User: The target is a cyanobacterial protein annotated as part of a plasmid stabilization system, possibly just one domain of it. The binder is a nanobody.

Target: MNYRLIIKDRATQDLRLLANYILVNGNSDVAVKFLNAAEMTFVQLQKTPGMGKVTQLVVSSLGKIRQWRIKDFQDYLIFYRIEDTTVEILRVFHGARDIADVLSELDEEL

Starting nanobody: QVQLVESGGGLVQPGRSLRLSCAASGYPFGIRRMAWYRQAPGKQRELVASINPFDKPNYADSVKGRFTISRDNGKNTVYLQMNSLKPEDTAVYYCNVGLGDYWGQGTQVTVSS

The two are predicted to dock like this:
């Protein structure tokens, strides 16, 4: 079964900000590798969307929110959901964020 | 789905210019590598130019100084400006986006004396 992949604007902003941080504090090669790894991971989620961990916190307005690490960049988490036959990439955060705070932000946004 | 549509190919005399366009849809692509490849009959597809998400271009040696890759942030479009065209540039030119191996159908460029 093929799912549609939608990358929400907030997730695109997250990726640009994270990549710019890596660029400024490292180098362009690492920043490019980060963006490539994120894209590869999105393609993997599109193919097998059920593989991500369901968050343990209840989010009543959003349904099940899943999380998955970016390949080769294990400190970065993708938050996504499955809507019908669509995989929606909602946010991308550095893993030091409090997951409860992340889920509260997602619930308020929607 | 990602969709890529190339345009701007044609028949031109040596020394003239063409500008190829590739419009992409399906994803925001300001965070993606964009590239042009070409394939002449009987040869393998080769990289011509690429541009990374930070607008840094890279060119094949055979086109350096003659071709310029660029992108338009608001239109999901990448361009290839081809100046001083040579018969050796005759090929089908393909647009490529990211690592997901997305390709357009190609646009024919023919440079004949």
């Amino acid at each position: 079964m093929n799912y549609r992949l939608i990358i929400k604007d907030r997730a695109t902003q997250d990726l640009r900000l994270l990549a710019n941080y890596i660029l400024v504090n490292g180098n362009s090669d690492v920043a490019v590798k980060f963006l490539n790894a994120a894209e590869m991971t999105f393609v993997q989620l599109q193919k097998t969307p059920g593989m991500g961990k369901v968050t343990q916190l209840v989010v009543s307005s959003l349904g099940k929110i899943r999380q998955w690490r970016i390949k080769d960049f294990q400190d970065y988490l993708i938050f996504y959901r499955i809507e019908d036959t669509t995989v929606e990439i909602l946010r991308v955060f550095h893993g030091a964020r409090d997951i409860a705070d992340v889920l509260s932000e997602l619930d308020e946004e929607l | 789905q990602v969709q890529l549509v190339e345009s701007g190919g044609g028949l031109v005399q040596p020394g003239r210019s063409l500008r190829l366009s590739c419009a992409a849809s399906g994803y925001p692509f300001g965070i993606r590598r964009m590239a042009w490849y070409r394939q002449a009959p009987g040869k393998q597809r080769e990289l011509v130019a690429s541009i990374n998400p930070f607008d840094k271009p890279n060119y094949a040696d055979s086109v350096k100084g003659r071709f310029t890759i660029s992108r338009d942030n608001g239109k999901n479009t990448v361009y290839l400006q081809m100046n001083s065209l040579k018969p050796e540039d005759t090929a089908v030119y393909y647009c490529n986006v990211g690592l997901g191996d997305y390709w357009g159908q190609g646009t024919q460029v023919t440079v004949s004396s």

Where is the site?

Model: It covers helical surface from target Thr12 to Met40, plus strand residues Arg4 and Ile7. Numbering is sequential along each chain, not an antibody scheme. All structures and binding effects here come from computation, not measurement. The starting nanobody has no reliable modelled placement, so its contacts are unknown.

User: Is this binder improved by N52K+G100R, in CDR2 and CDR3?

Model: It appears not; predicted binding worsens. Both mutations add long, positive side chains, but the placement stays uncertain, so no contact explains the decline.

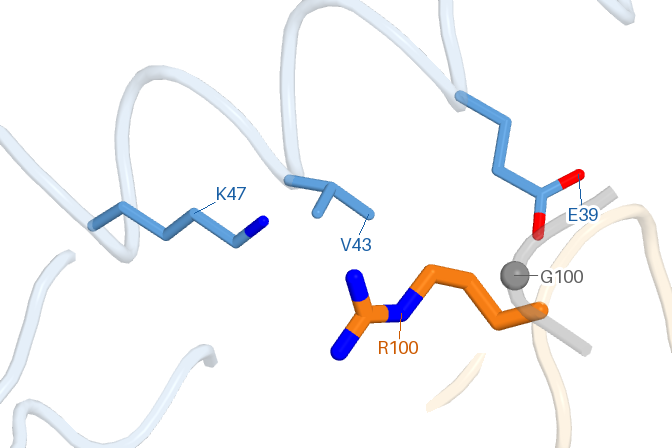
G100R near target Glu39, Val43 and Lys47, with the old side chain gray, the new one orange and target residues blue. In every panel, a dashed line is a polar contact in that particular model; only those that persist from model to model count as bonds in the text.

User: Does Y27I+G30R in CDR1, with Y102F in CDR3, strengthen binding?

Model: No, predicted binding gets weaker. Both tyrosine hydroxyls go and a flexible glycine becomes bulky, but without a dependable model none can be blamed.

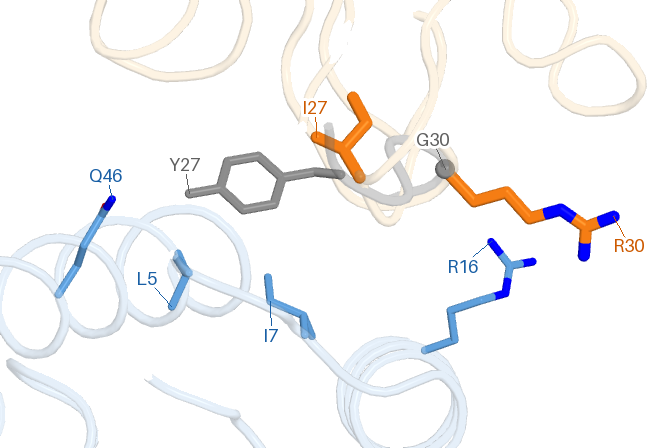
G30R and Y27I near target Leu5, Ile7, Arg16 and Gln46.

User: Does the I31V+R32K+G100N variant, changing CDR1 and CDR3, lose affinity?

Model: Yes, the prediction is that affinity is lost. The CDR1 swaps are conservative and keep the positive charge at 32, and the nanobody still finds no clear position.

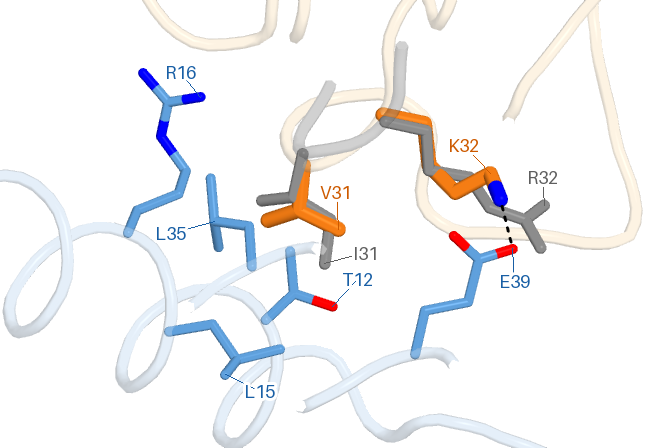
I31V and R32K near target Thr12, Leu15, Arg16, Leu35 and Glu39.

User: True or false: with Y27V+G100F, the binder no longer binds as well as the starting design.

Model: False; it is predicted to bind about as well. An aromatic ring leaves CDR1 and another enters CDR3, with the placement still unresolved. The starting design stays.

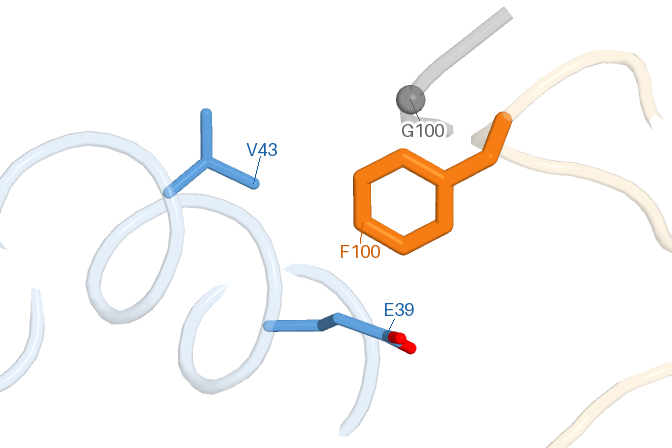
G100F near target Glu39 and Val43.

User: Is the binder improved by I31M+N52F, in CDR1 and CDR2?

Model: It appears not; modelled binding worsens. The added hydrophobic bulk yields no trustworthy interface, so the cause is unclear.

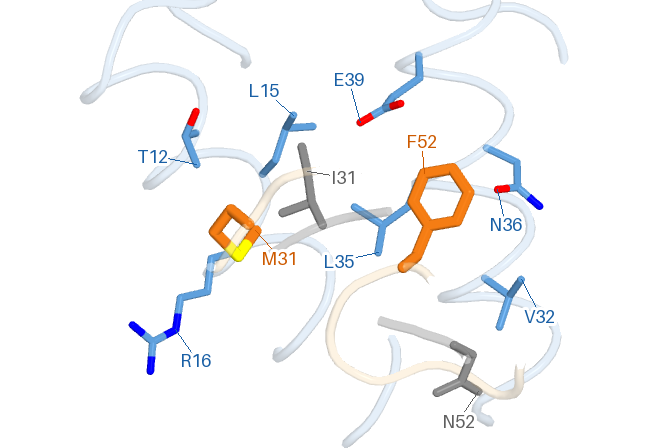
I31M and N52F near target Thr12, Leu15, Arg16, Val32, Leu35 and Glu39.

User: Does G30S+R32V in CDR1, with L99T in CDR3, strengthen binding?

Model: Yes, it greatly strengthens predicted binding, and a well-defined complex appears. Binder Ser30 rests against target Arg16, and binder Val32 grazes target Glu39. Binder Thr99 lies against target Asn36 and Glu39, with a backbone hydrogen bond to the latter. Shorter side chains at 32 and 99 may let the loops approach the helix, though no mutation is isolated. This becomes the current lead.

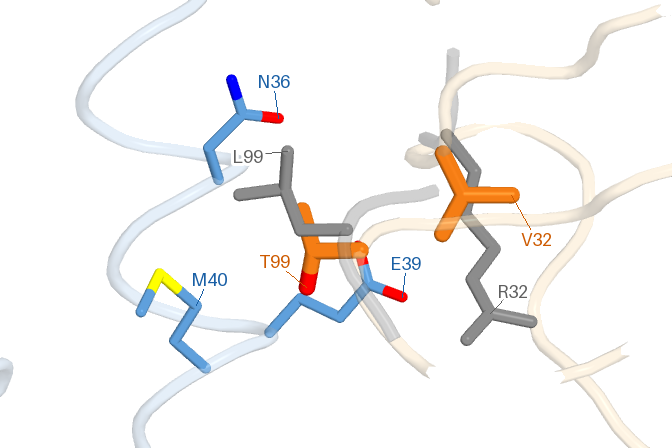
L99T and R32V near target Asn36, Glu39 and Met40.

User: Binder Ile31 now nestles among target Thr12, Leu15, Arg16 and Leu35, while binder Gly98 brushes Glu39 and Thr99 hydrogen-bonds to it. Does the I31F+G98S+T99R variant lose affinity?

Model: Yes, predicted affinity falls sharply, and the placement becomes unreliable. All three side chains grow, so crowding is plausible. Arginine could pair with a glutamate in principle, but that does not rescue this combination.

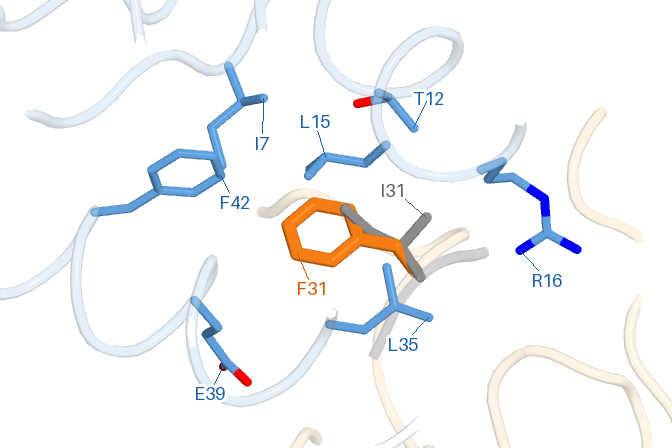
I31F near target Thr12, Leu15, Arg16, Leu35 and Phe42.

User: Binder Tyr27 leans on target Glu39 and hydrogen-bonds to it, and Pro53 in CDR2 meets target Leu35. True or false: with Y27W+P53V, the binder no longer binds as well as the current lead.

Model: True, it is predicted to bind less well. Trp27 reaches target Leu5, Ile7 and Glu39 but lacks the hydrogen bond, although binder Thr99 gains one to Glu39. Val53 still meets Leu35, while binder Phe54 loses that contact. Losing the tyrosine hydroxyl or the proline's rigidity may outweigh the gains.

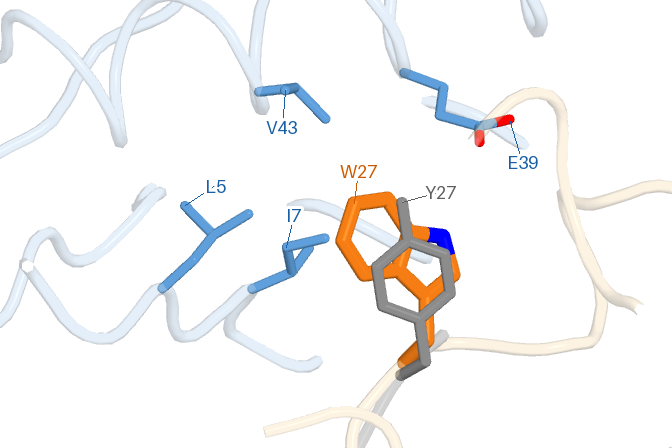
Y27W near target Leu5, Ile7, Glu39 and Val43.

User: Binder Tyr27 and Gly98 both touch target Glu39. Is the binder improved by Y27T+G98A?

Model: It appears not; predicted binding worsens greatly, with no credible placement. Threonine keeps a hydroxyl but probably lacks tyrosine's reach, and even a methyl at 98 could crowd the helix or strain the loop.

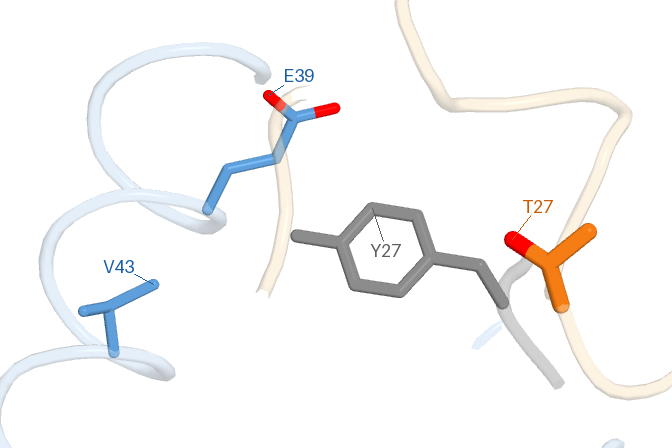
Y27T near target Glu39 and Val43.

User: Binder Asn52 and Pro53 touch target Val32 and Leu35 respectively, while binder Gly98 skims Glu39 and Tyr102 skims Gln46. Does N52M+P53W+G98K+Y102V strengthen binding?

Model: No, computed binding gets much weaker and the arrangement turns uncertain. Three compact residues become large, which may overfill the interface, but their effects cannot be separated.

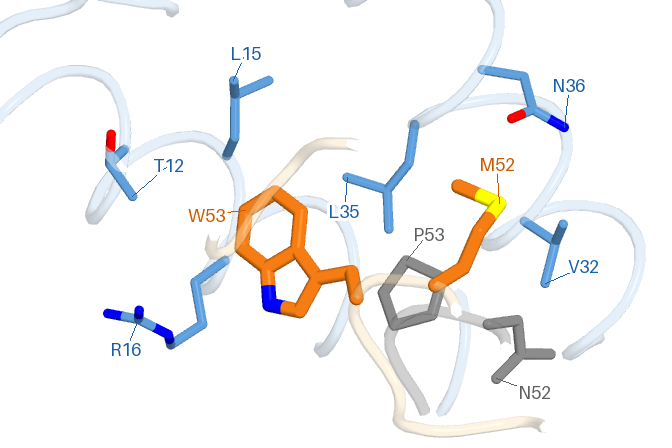
P53W and N52M near target Leu15, Arg16, Val32, Leu35 and Asn36.

User: Binder Ser30 sits against target Arg16, and Phe54 covers target Leu23, Ala31, Val32 and Leu35. Does the S30D+F54M variant lose affinity?

Model: Yes, much of the predicted affinity is lost, along with the defined placement. Aspartate beside an arginine looks attractive, but flexible methionine may cover that hydrophobic patch less well than a flat ring. Either mutation could be responsible.

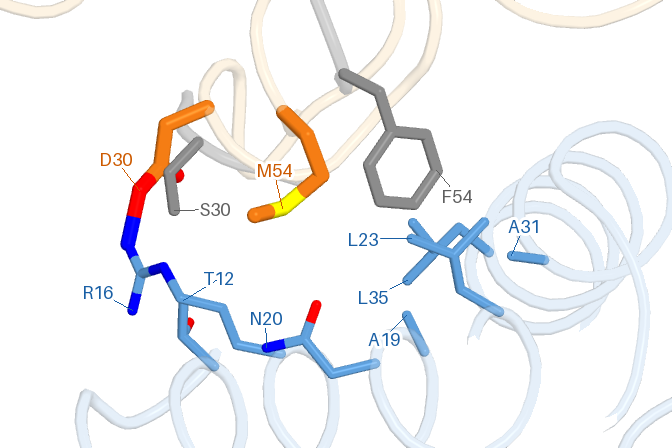
F54M and S30D near target Arg16, Ala19, Leu23, Ala31 and Leu35.

User: Binder Ser30 and Ile31 share target Arg16, while Asn52 and Phe54 share target Val32. True or false: with S30N+I31Y+N52G+F54D, the binder no longer binds as well as the current lead.

Model: True, it is expected to bind far less well, and no new contacts can be trusted. Aspartate would bring charge onto a nonpolar patch, and tyrosine may be too large for the space at 31.

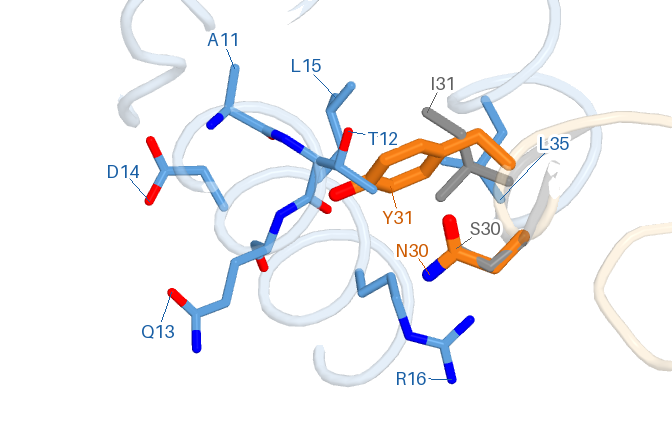
I31Y and S30N, laid onto the earlier design's pose, near target Thr12, Gln13, Leu15, Arg16 and Leu35.

User: Neither binder Met34 in CDR1 nor Asp55 in CDR2 touches the target consistently. Is the binder improved by M34A+D55G?

Model: It appears so; predicted binding improves, making this the current lead. Neither new residue makes a lasting contact, and binder Thr99 loses its contact with target Asn36, so the contacts do not explain the gain. A change in loop shape or flexibility is possible.

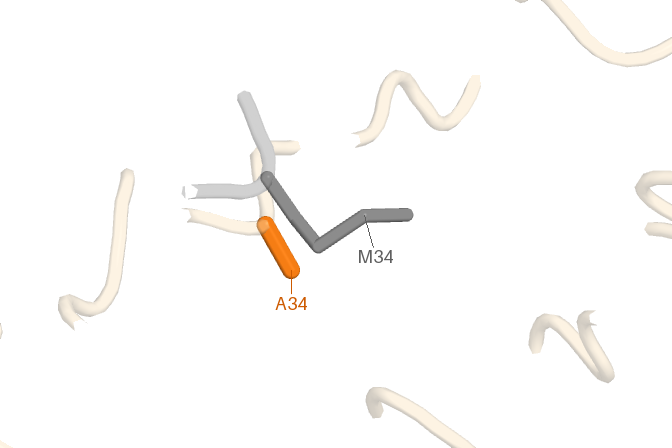
M34A, with no target residue close enough to be drawn.

User: Binder Ile31 touches target Leu15, Arg16 and Leu35, and Pro53 and Phe54 also meet Leu35. Does I31Y+P53D+F54L strengthen binding?

Model: No, predicted binding gets far weaker and the model cannot settle on a placement. Everything around target Leu35 changes together: more bulk at 31, a charge at 53 and no ring at 54. Any of these could spoil the nonpolar fit.

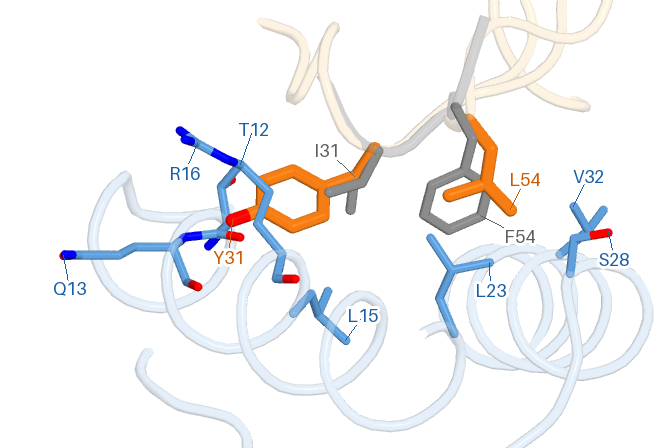
I31Y and F54L, laid onto the earlier design's pose, near target Leu15, Arg16, Leu23 and Val32.

User: Binder Ser30 lightly touches target Thr12 and Arg16, next to Ile31 on Leu15 and Leu35. Binder Val32 presses on Glu39, which Gly100 just reaches. Does the S30A+I31G+V32W+G100T variant lose affinity?

Model: Yes, the predicted loss is large, and the placement is doubtful. Glycine probably leaves a gap beside the target's leucines, while tryptophan may be too big next to Glu39.

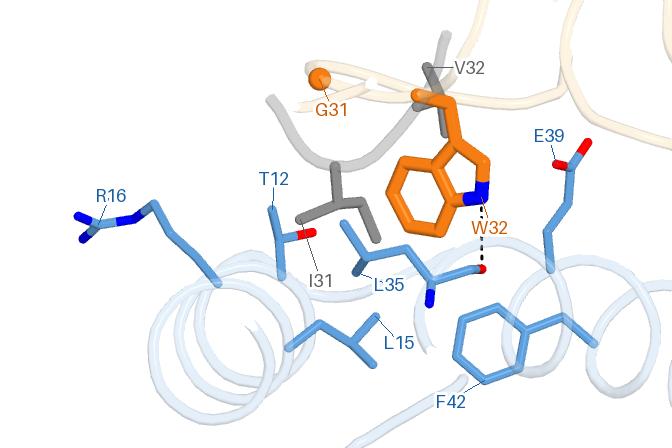
V32W and I31G near target Leu15, Arg16, Leu35, Glu39 and Phe42.

User: Binder Ile31 lies on target Leu15, Arg16 and Leu35, and Asn52 on target Val32. Binder Gly100 grazes Glu39, and Asp101 has no regular partner. True or false: with I31V+N52D+G100P+D101G, the binder no longer binds as well as the current lead.

Model: False; it is predicted to bind better and becomes the current lead. Val31 keeps isoleucine's partners and adds target Thr12, and Asp52 still touches target Val32. Pro100 and Gly101 have no steady contacts, and Thr99 stops nestling against Glu39 but keeps its backbone hydrogen bond. Reshaping CDR3 or removing its negative charge might help. I31V also appears in an earlier, weaker variant, so it cannot take the credit alone.

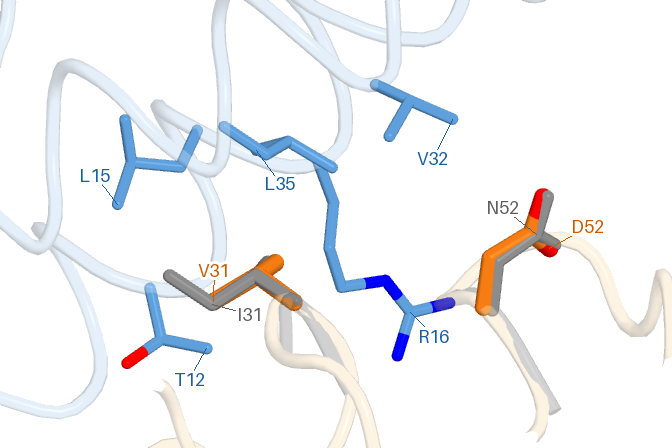
I31V and N52D near target Thr12, Leu15, Arg16, Val32 and Leu35.

User: Binder Phe54 spans target Ala19, Leu23, Ala31, Val32 and Leu35, and Gly98 brushes Glu39. Is the binder improved by F54Y+G98D?

Model: It appears not; predicted binding worsens drastically, leaving no dependable placement. Tyrosine may bury a hydroxyl among nonpolar residues, and aspartate could crowd or repel Glu39.

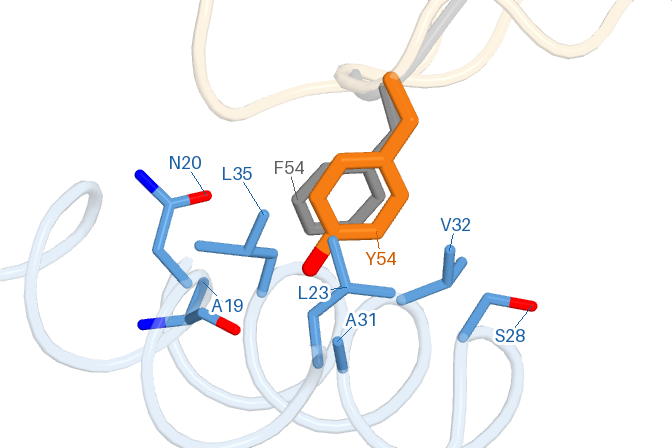
F54Y, laid onto the earlier design's pose, near target Ala19, Leu23, Ala31, Val32 and Leu35.

User: Which design is best overall?

Model: The one carrying G30S+R32V+L99T, M34A+D55G and I31V+N52D+G100P+D101G. It is predicted to bind far better than the start, with a confidently modelled interface.

Final nanobody: QVQLVESGGGLVQPGRSLRLSCAASGYPFSVVRAAWYRQAPGKQRELVASIDPFGKPNYADSVKGRFTISRDNGKNTVYLQMNSLKPEDTAVYYCNVGTPGYWGQGTQVTVSS

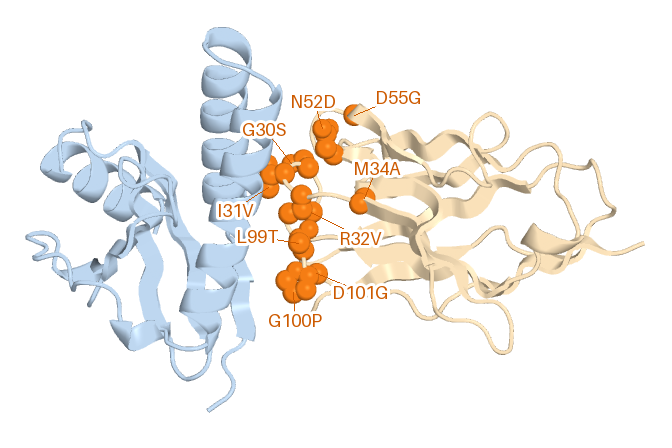
The whole final complex, with the target pale blue, the binder pale orange and the side chains that differ from the start as orange spheres.

User: What does this target want from a binder?

Model: The predictions favor close nonpolar packing on its helices, plus hydrogen bonds to target Glu39. Binder Phe54 supplies a plain aromatic ring for the patch around target Leu23 and Leu35, flanked by Pro53 and a compact Asp or Asn at 52. Position 31 suits valine or isoleucine against target Leu15, Arg16 and Leu35, and binder Pro28 meets target Ile7 and Thr12. Around Glu39, the favored set is binder Tyr27 and the Thr99 backbone for hydrogen bonds, with small Val32 and Gly98 alongside.

The predictions argue against aromatics or glycine at 31, bulk at 32 or 99, any side chain at 98, and replacing Tyr27, Pro53 or Phe54. These mutations all come in combinations, so each individual preference remains an inference.